How does a small helical protein hold on to a surface that is part grease and part charge? That was the problem posed by this site on a transposase from Actinomycetes. Leucine, methionine, valine and tryptophan lay among arginines and acidic side chains, so a binder had to cover the nonpolar groups while leaving the charged ones with water or a suitable partner.

The target had this sequence: MDSVQLELPIAPLRHPGPLGARLSIQERFEAFHQLNPWILDQLEALTADCVDRGLKRVGIGMLFEVLRWQYGRATHGEPWKLNNDFRSRYVRTLLELHPEWSPLFETRGLRSA

The starting design was a minibinder of 63 residues: SEYRGVLEYAQPVLREQIKVVKETGSAELKELSRNIYNAFLEVLEEDPAIQEELRAFYEKLLQ

Every structure and outcome here was computed, so a change in binding means a prediction and never a measurement.

The binder laid two helices across the site. The first ran from the target's Arg57 and Leu55 to its Trp69 and Arg73, and the second came back over Trp69, Glu65 and Met62. A script chose the mutations, and each mutant was compared with the working design, the best one found up to that point.

We began with Y9N, in the binder's first helix, and predicted binding was greatly reduced. Tyr9 had rested against the target's Cys50, Arg53, Leu55 and Met62. With asparagine there, the complex could not be modelled with confidence, so its new contacts were unknown. A small polar amide was presumably a poor substitute for a broad ring on this largely nonpolar patch.

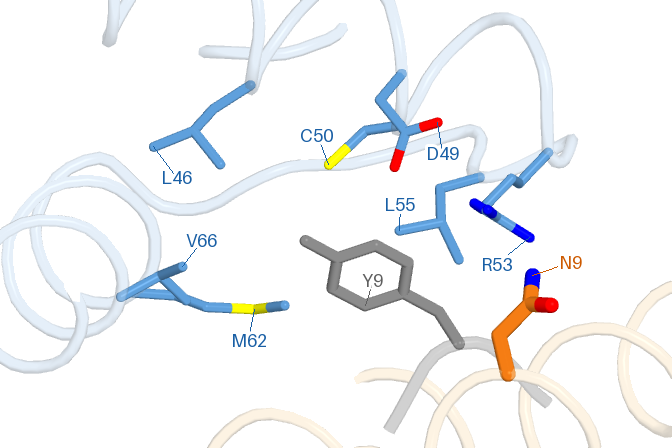
Y9N is shown near the target's Cys50, Arg53, Leu55 and Met62, with the old side chain gray, the new one orange and target residues blue. Each close-up shows one of several predicted models, with close polar atoms joined by dashes; only those that persist from model to model count as bonds in the text.

V20I, farther along that helix, left predicted binding essentially unchanged. Valine had touched the target's Trp69 and Arg73, and isoleucine did the same. The extra carbon apparently offered nothing useful, and the valine stayed.

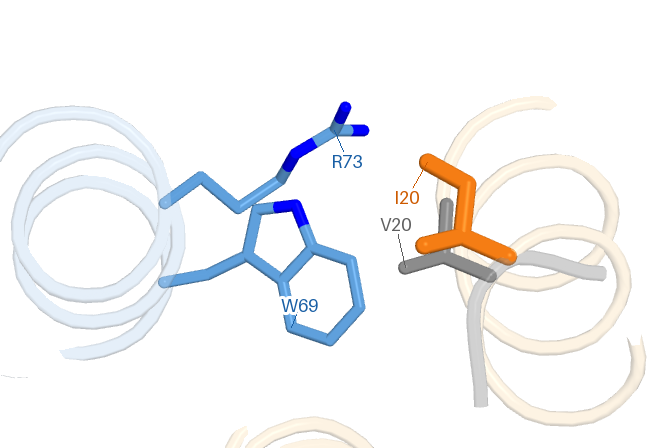
V20I is shown with the target's Trp69 and Arg73.

The Y9H mutant ranked lower than the starting design. Again the tyrosine's packing around the target's Cys50 and Leu55 gave way to an uncertain model. Histidine cost less than asparagine had, perhaps because it kept a flat ring, but both were smaller and more polar than the residue they replaced.

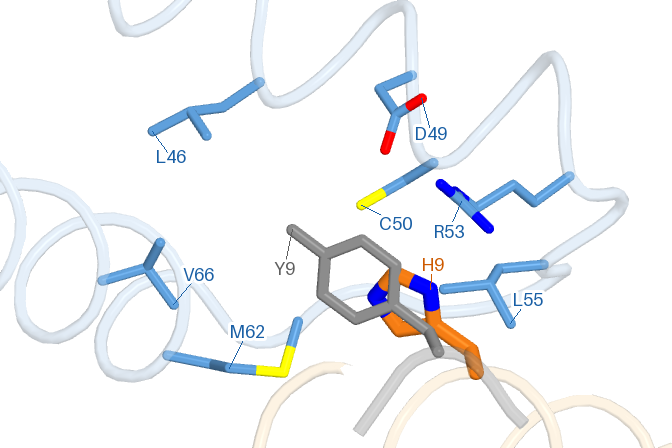
Y9H is shown among target residues including Cys50, Arg53, Leu55 and Met62.

In the second helix, L32I was predicted to improve binding. Leucine and isoleucine both lay against the target's Arg68 and Trp69. Elsewhere some contacts were actually lost: binder Tyr9 with Met62, Leu29 with Arg73, and Ile36 with Trp69. The contacts therefore did not explain the gain, though moving the branch closer to the backbone may have given a better fit beside the tryptophan. This mutant became the working design.

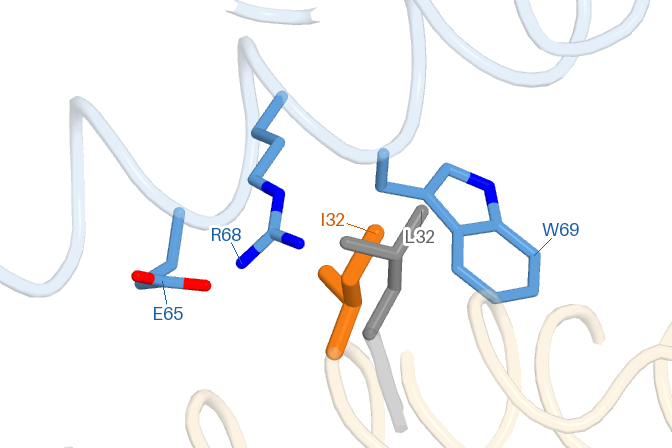
L32I is shown with the target's Glu65, Arg68 and Trp69.

On that background, E28F was disfavored by the calculation. The binder's Glu28, in the second helix, had formed a salt bridge with the target's Arg68. Phenylalanine lay against the target's Gly77 and Pro79 instead, while binder Leu29 regained Arg73. The new nonpolar contacts seemed not to repay the loss of a charge pair.

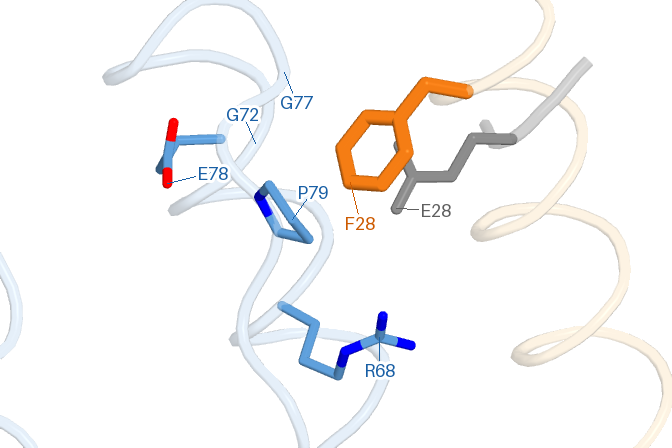
E28F is shown with target residues including Arg68, Gly77 and Pro79.

With E16G, in the first helix, predicted binding was reduced. The glutamate had only grazed the target's Arg73, and glycine made no lasting contact. So slight a contact was an incomplete explanation. Glycine tends to loosen a helix, and removing a negative charge near an arginine may also have counted.

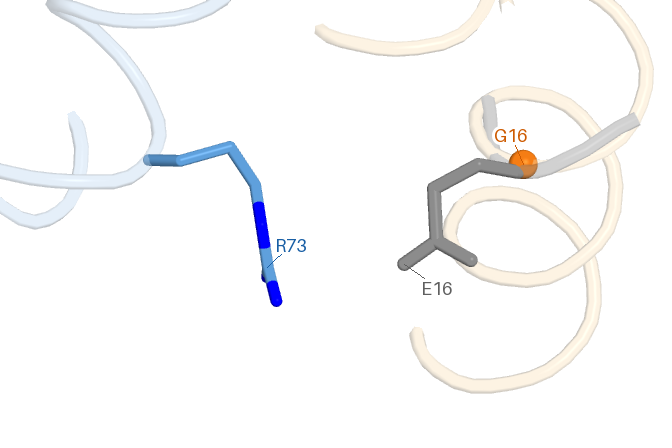
E16G is shown with the target's Arg73.

I32Y was predicted to destabilize the complex severely. Tyrosine kept isoleucine's partners, the target's Arg68 and Trp69, and the binder even added contacts from Ile36 to Trp69 and from Val43 to Met62. Touching more of the target was evidently not enough. A plausible reading was that the long, rigid ring fitted badly in a space suited to a compact aliphatic group.

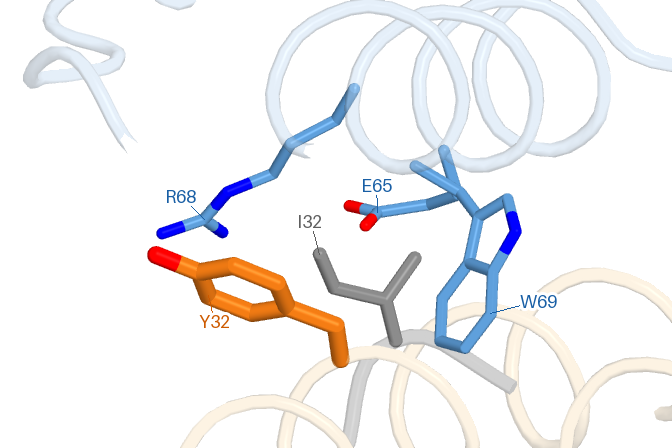
I32Y is shown with the target's Glu65, Arg68 and Trp69.

One helical turn along, N35G ranked far lower than the working design. The binder's Asn35 had sat against the target's Glu65, which glycine hardly reached. Binder Ala39 also lost Met62, while Leu29 picked up Arg73, and Ser33 and Ile36 picked up Trp69. Those additions did not compensate, probably because the mutation both took a polar neighbor away from the glutamate and made the helix more flexible.

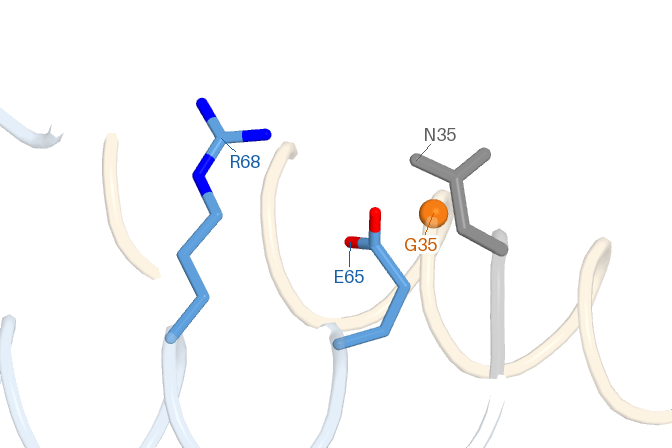
N35G is shown with the target's Glu65 and Arg68.

G5P, near the start of the first helix, was favored by the calculation. Glycine had only brushed the target's Leu55. Proline settled against both Gly54 and Leu55, and the binder's Val6 gained a contact with Leu55 too. Proline usually disrupts the middle of a helix but is often comfortable in the first turn, where it may have stiffened the backbone while offering a nonpolar ring to the target's loop. The working design now carried G5P/L32I.

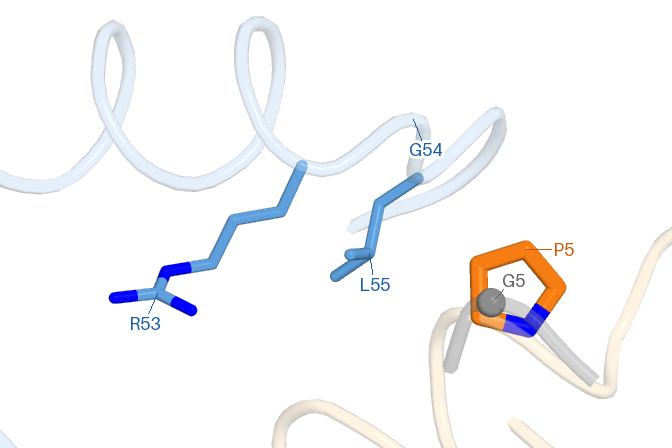
G5P is shown with the target's Arg53, Gly54 and Leu55.

I36Y, in the second helix, was predicted to impair binding. Tyrosine met the same target residues as isoleucine, Glu65 and Val66. New contacts appeared farther away, from binder Tyr3 to Arg57, Glu28 to Gly77 and Glu42 to Arg108. Such scattered changes suggested that the binder had shifted to accommodate a side chain too bulky for the position.

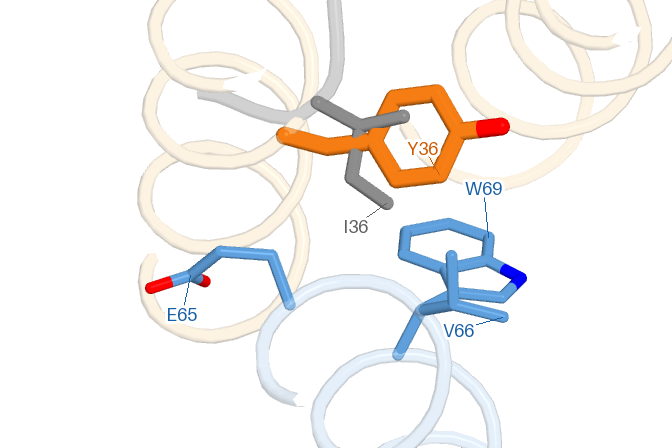
I36Y is shown with the target's Glu65, Val66 and Trp69.

For N35I, predicted binding was sharply reduced. In the current working design, Asn35 both leaned on the target's Glu65 and formed a hydrogen bond with it. Isoleucine preserved the packing but could not supply the bond. That likely left a carboxylate beside hydrocarbon where it had previously had a donor.

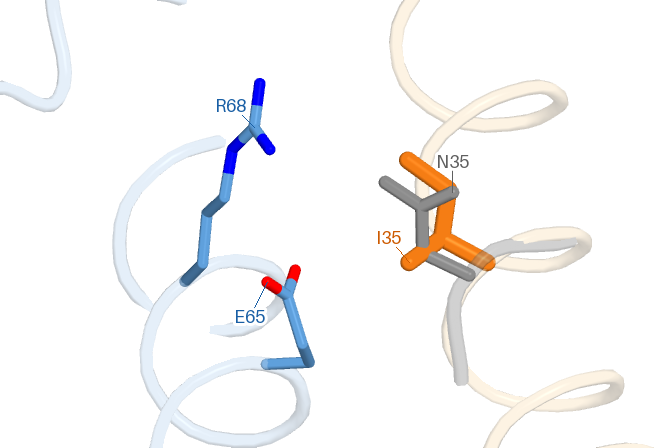
N35I is shown with the target's Glu65 and Arg68.

N35G then came up again, this time with Pro5 present, and it was strongly disfavored by the calculation. The hydrogen bond to the target's Glu65 disappeared, and only a marginal contact remained. Since isoleucine had also fared badly, glycine's flexibility was unlikely to be the whole story. Both substitutions had removed the amide.

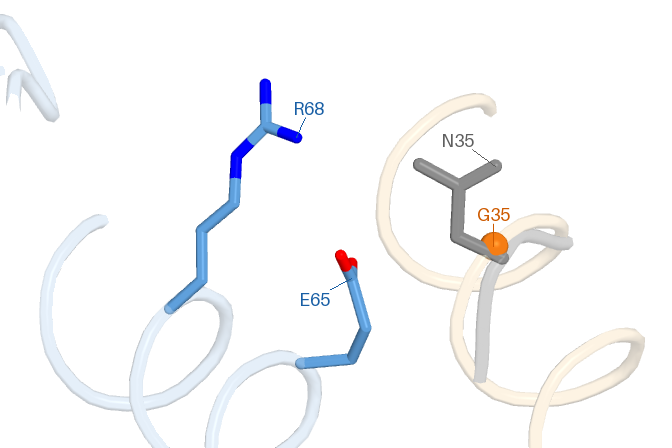
N35G is shown on the Pro5 background, with the target's Glu65 and Arg68.

E45A, in the loop after the second helix, made no appreciable difference to predicted binding. Neither glutamate nor alanine held a persistent contact with the target, and a new contact between binder Tyr3 and the target's Arg57 brought no evident benefit. The mutation was not kept.

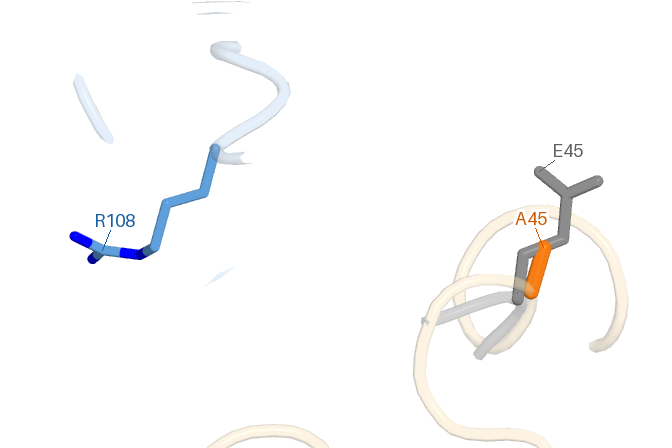
E45A is shown with the target's Arg108.

The V20A mutant ranked about level with the working design. Alanine still reached the target's Trp69 but let go of Arg73, and binder Pro5 lost its contact with Leu55. Position 20 had now accepted both a larger and a smaller side chain, which suggested that little depended on its exact fit. Valine was retained.

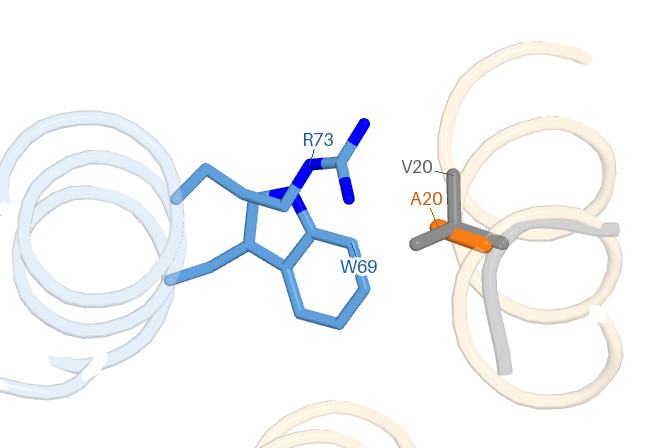
V20A is shown with the target's Trp69 and Arg73.

N35Q was predicted to impair binding severely. Glutamine carries the same amide as asparagine, one methylene farther out, and it formed a hydrogen bond with the target's Arg68 in place of the contacts with Glu65. Added packing of binder Ile36 on Trp69 and Val43 on Met62 did not make up the difference. What seemed to matter was an amide at the right distance to meet Glu65, something none of the replacements had provided.

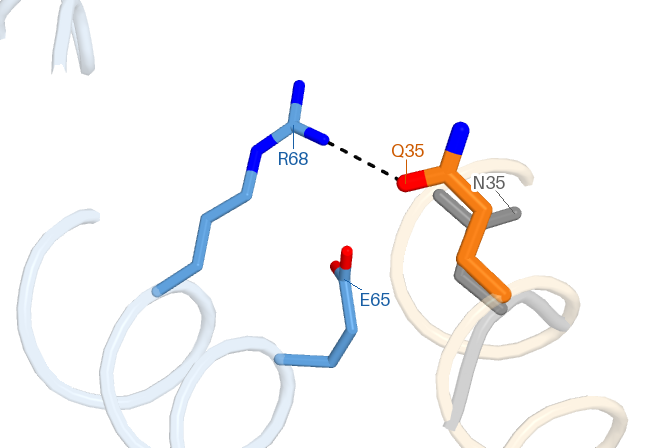
N35Q is shown with the target's Glu65 and Arg68.

Back in the first helix, Q17L ranked lower. Leucine lay on the target's Trp69 just as glutamine had, but binder Val20 lost Arg73 and Val21 lost Trp69, while Glu16 gained a salt bridge with Arg73. Leucine might look a natural partner for tryptophan, yet its branched end may have disturbed the neighboring packing in a way that the slimmer glutamine did not.

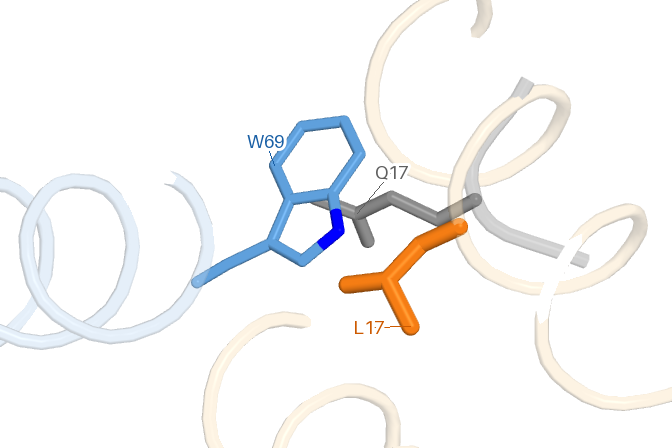
Q17L is shown with the target's Trp69.

I32A was predicted to destabilize the complex. Alanine kept the target's Trp69 but no longer reached Arg68. Binder Val21 also lost Trp69, although Ile36 gained it and Tyr3 gained Arg57. Alanine probably underfilled the space that tyrosine had overfilled, and the smaller residue was the less costly of the two.

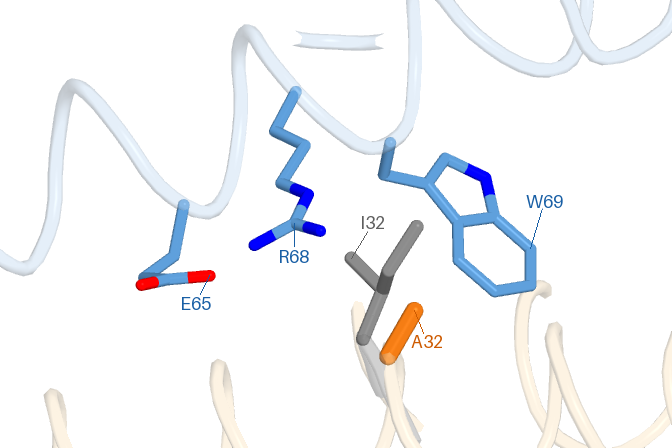
I32A is shown with the target's Glu65, Arg68 and Trp69.

With I36V, predicted binding was improved. Valine kept isoleucine's contacts with the target's Glu65 and Val66, and binder Val43 came into contact with Met62. That contact had also appeared in disfavored mutants, so it could hardly explain the gain alone. Removing one carbon may have let the second helix sit more comfortably, consistent with the penalty for tyrosine at this position. The mutation was carried forward.

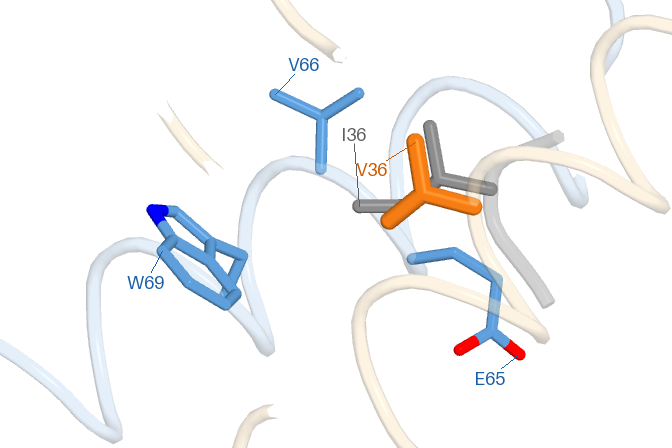
I36V is shown with the target's Glu65, Val66 and Trp69.

That made G5P/L32I/I36V the best design overall. It ranked far higher than the starting design, and its interface was predicted with confidence.

Its sequence was: SEYRPVLEYAQPVLREQIKVVKETGSAELKEISRNVYNAFLEVLEEDPAIQEELRAFYEKLLQ

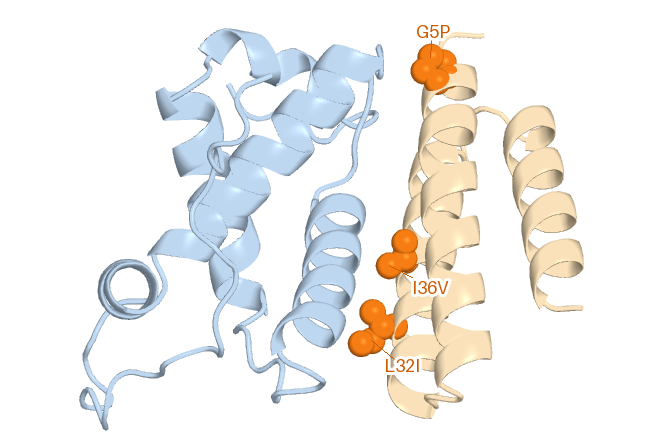
The whole final complex is shown with the target pale blue, the binder pale orange and the side chains that differ from the start as orange spheres.

So what did this target want from a binder? At one end of the site, the predictions favored a large aromatic side chain at binder position 9, with tyrosine covering the target's Cys50, Arg53 and Leu55. Beside it they favored proline at position 5, against the Gly54 and Leu55 loop.

Along the second helix, they favored compact, beta-branched side chains: isoleucine at 32 against the target's Arg68 and Trp69, and valine at 36 against Glu65 and Val66. Between these they strongly favored asparagine at 35, apparently as a short polar partner for Glu65. Toward the Trp69 end, they preferred glutamine to leucine at 17, and kept glutamates at 16 and 28, near the target's Arg73 and Arg68. Positions 20 and 45 tolerated the changes tried. In the final model the binder's Ala39, Phe40 and Val43 also covered Met62, and its Glu46 paired with Arg108, but those positions were never varied.

The changes to avoid, according to the calculation, were smaller polar residues at 9, tyrosine at 32 or 36, alanine at 32, glycine at 16, an aromatic ring in place of the charge at 28, and any of the tested replacements for Asn35. Extra contacts alone were a poor guide, and the predictions favored side chains whose size, shape and polarity matched the patch beneath them.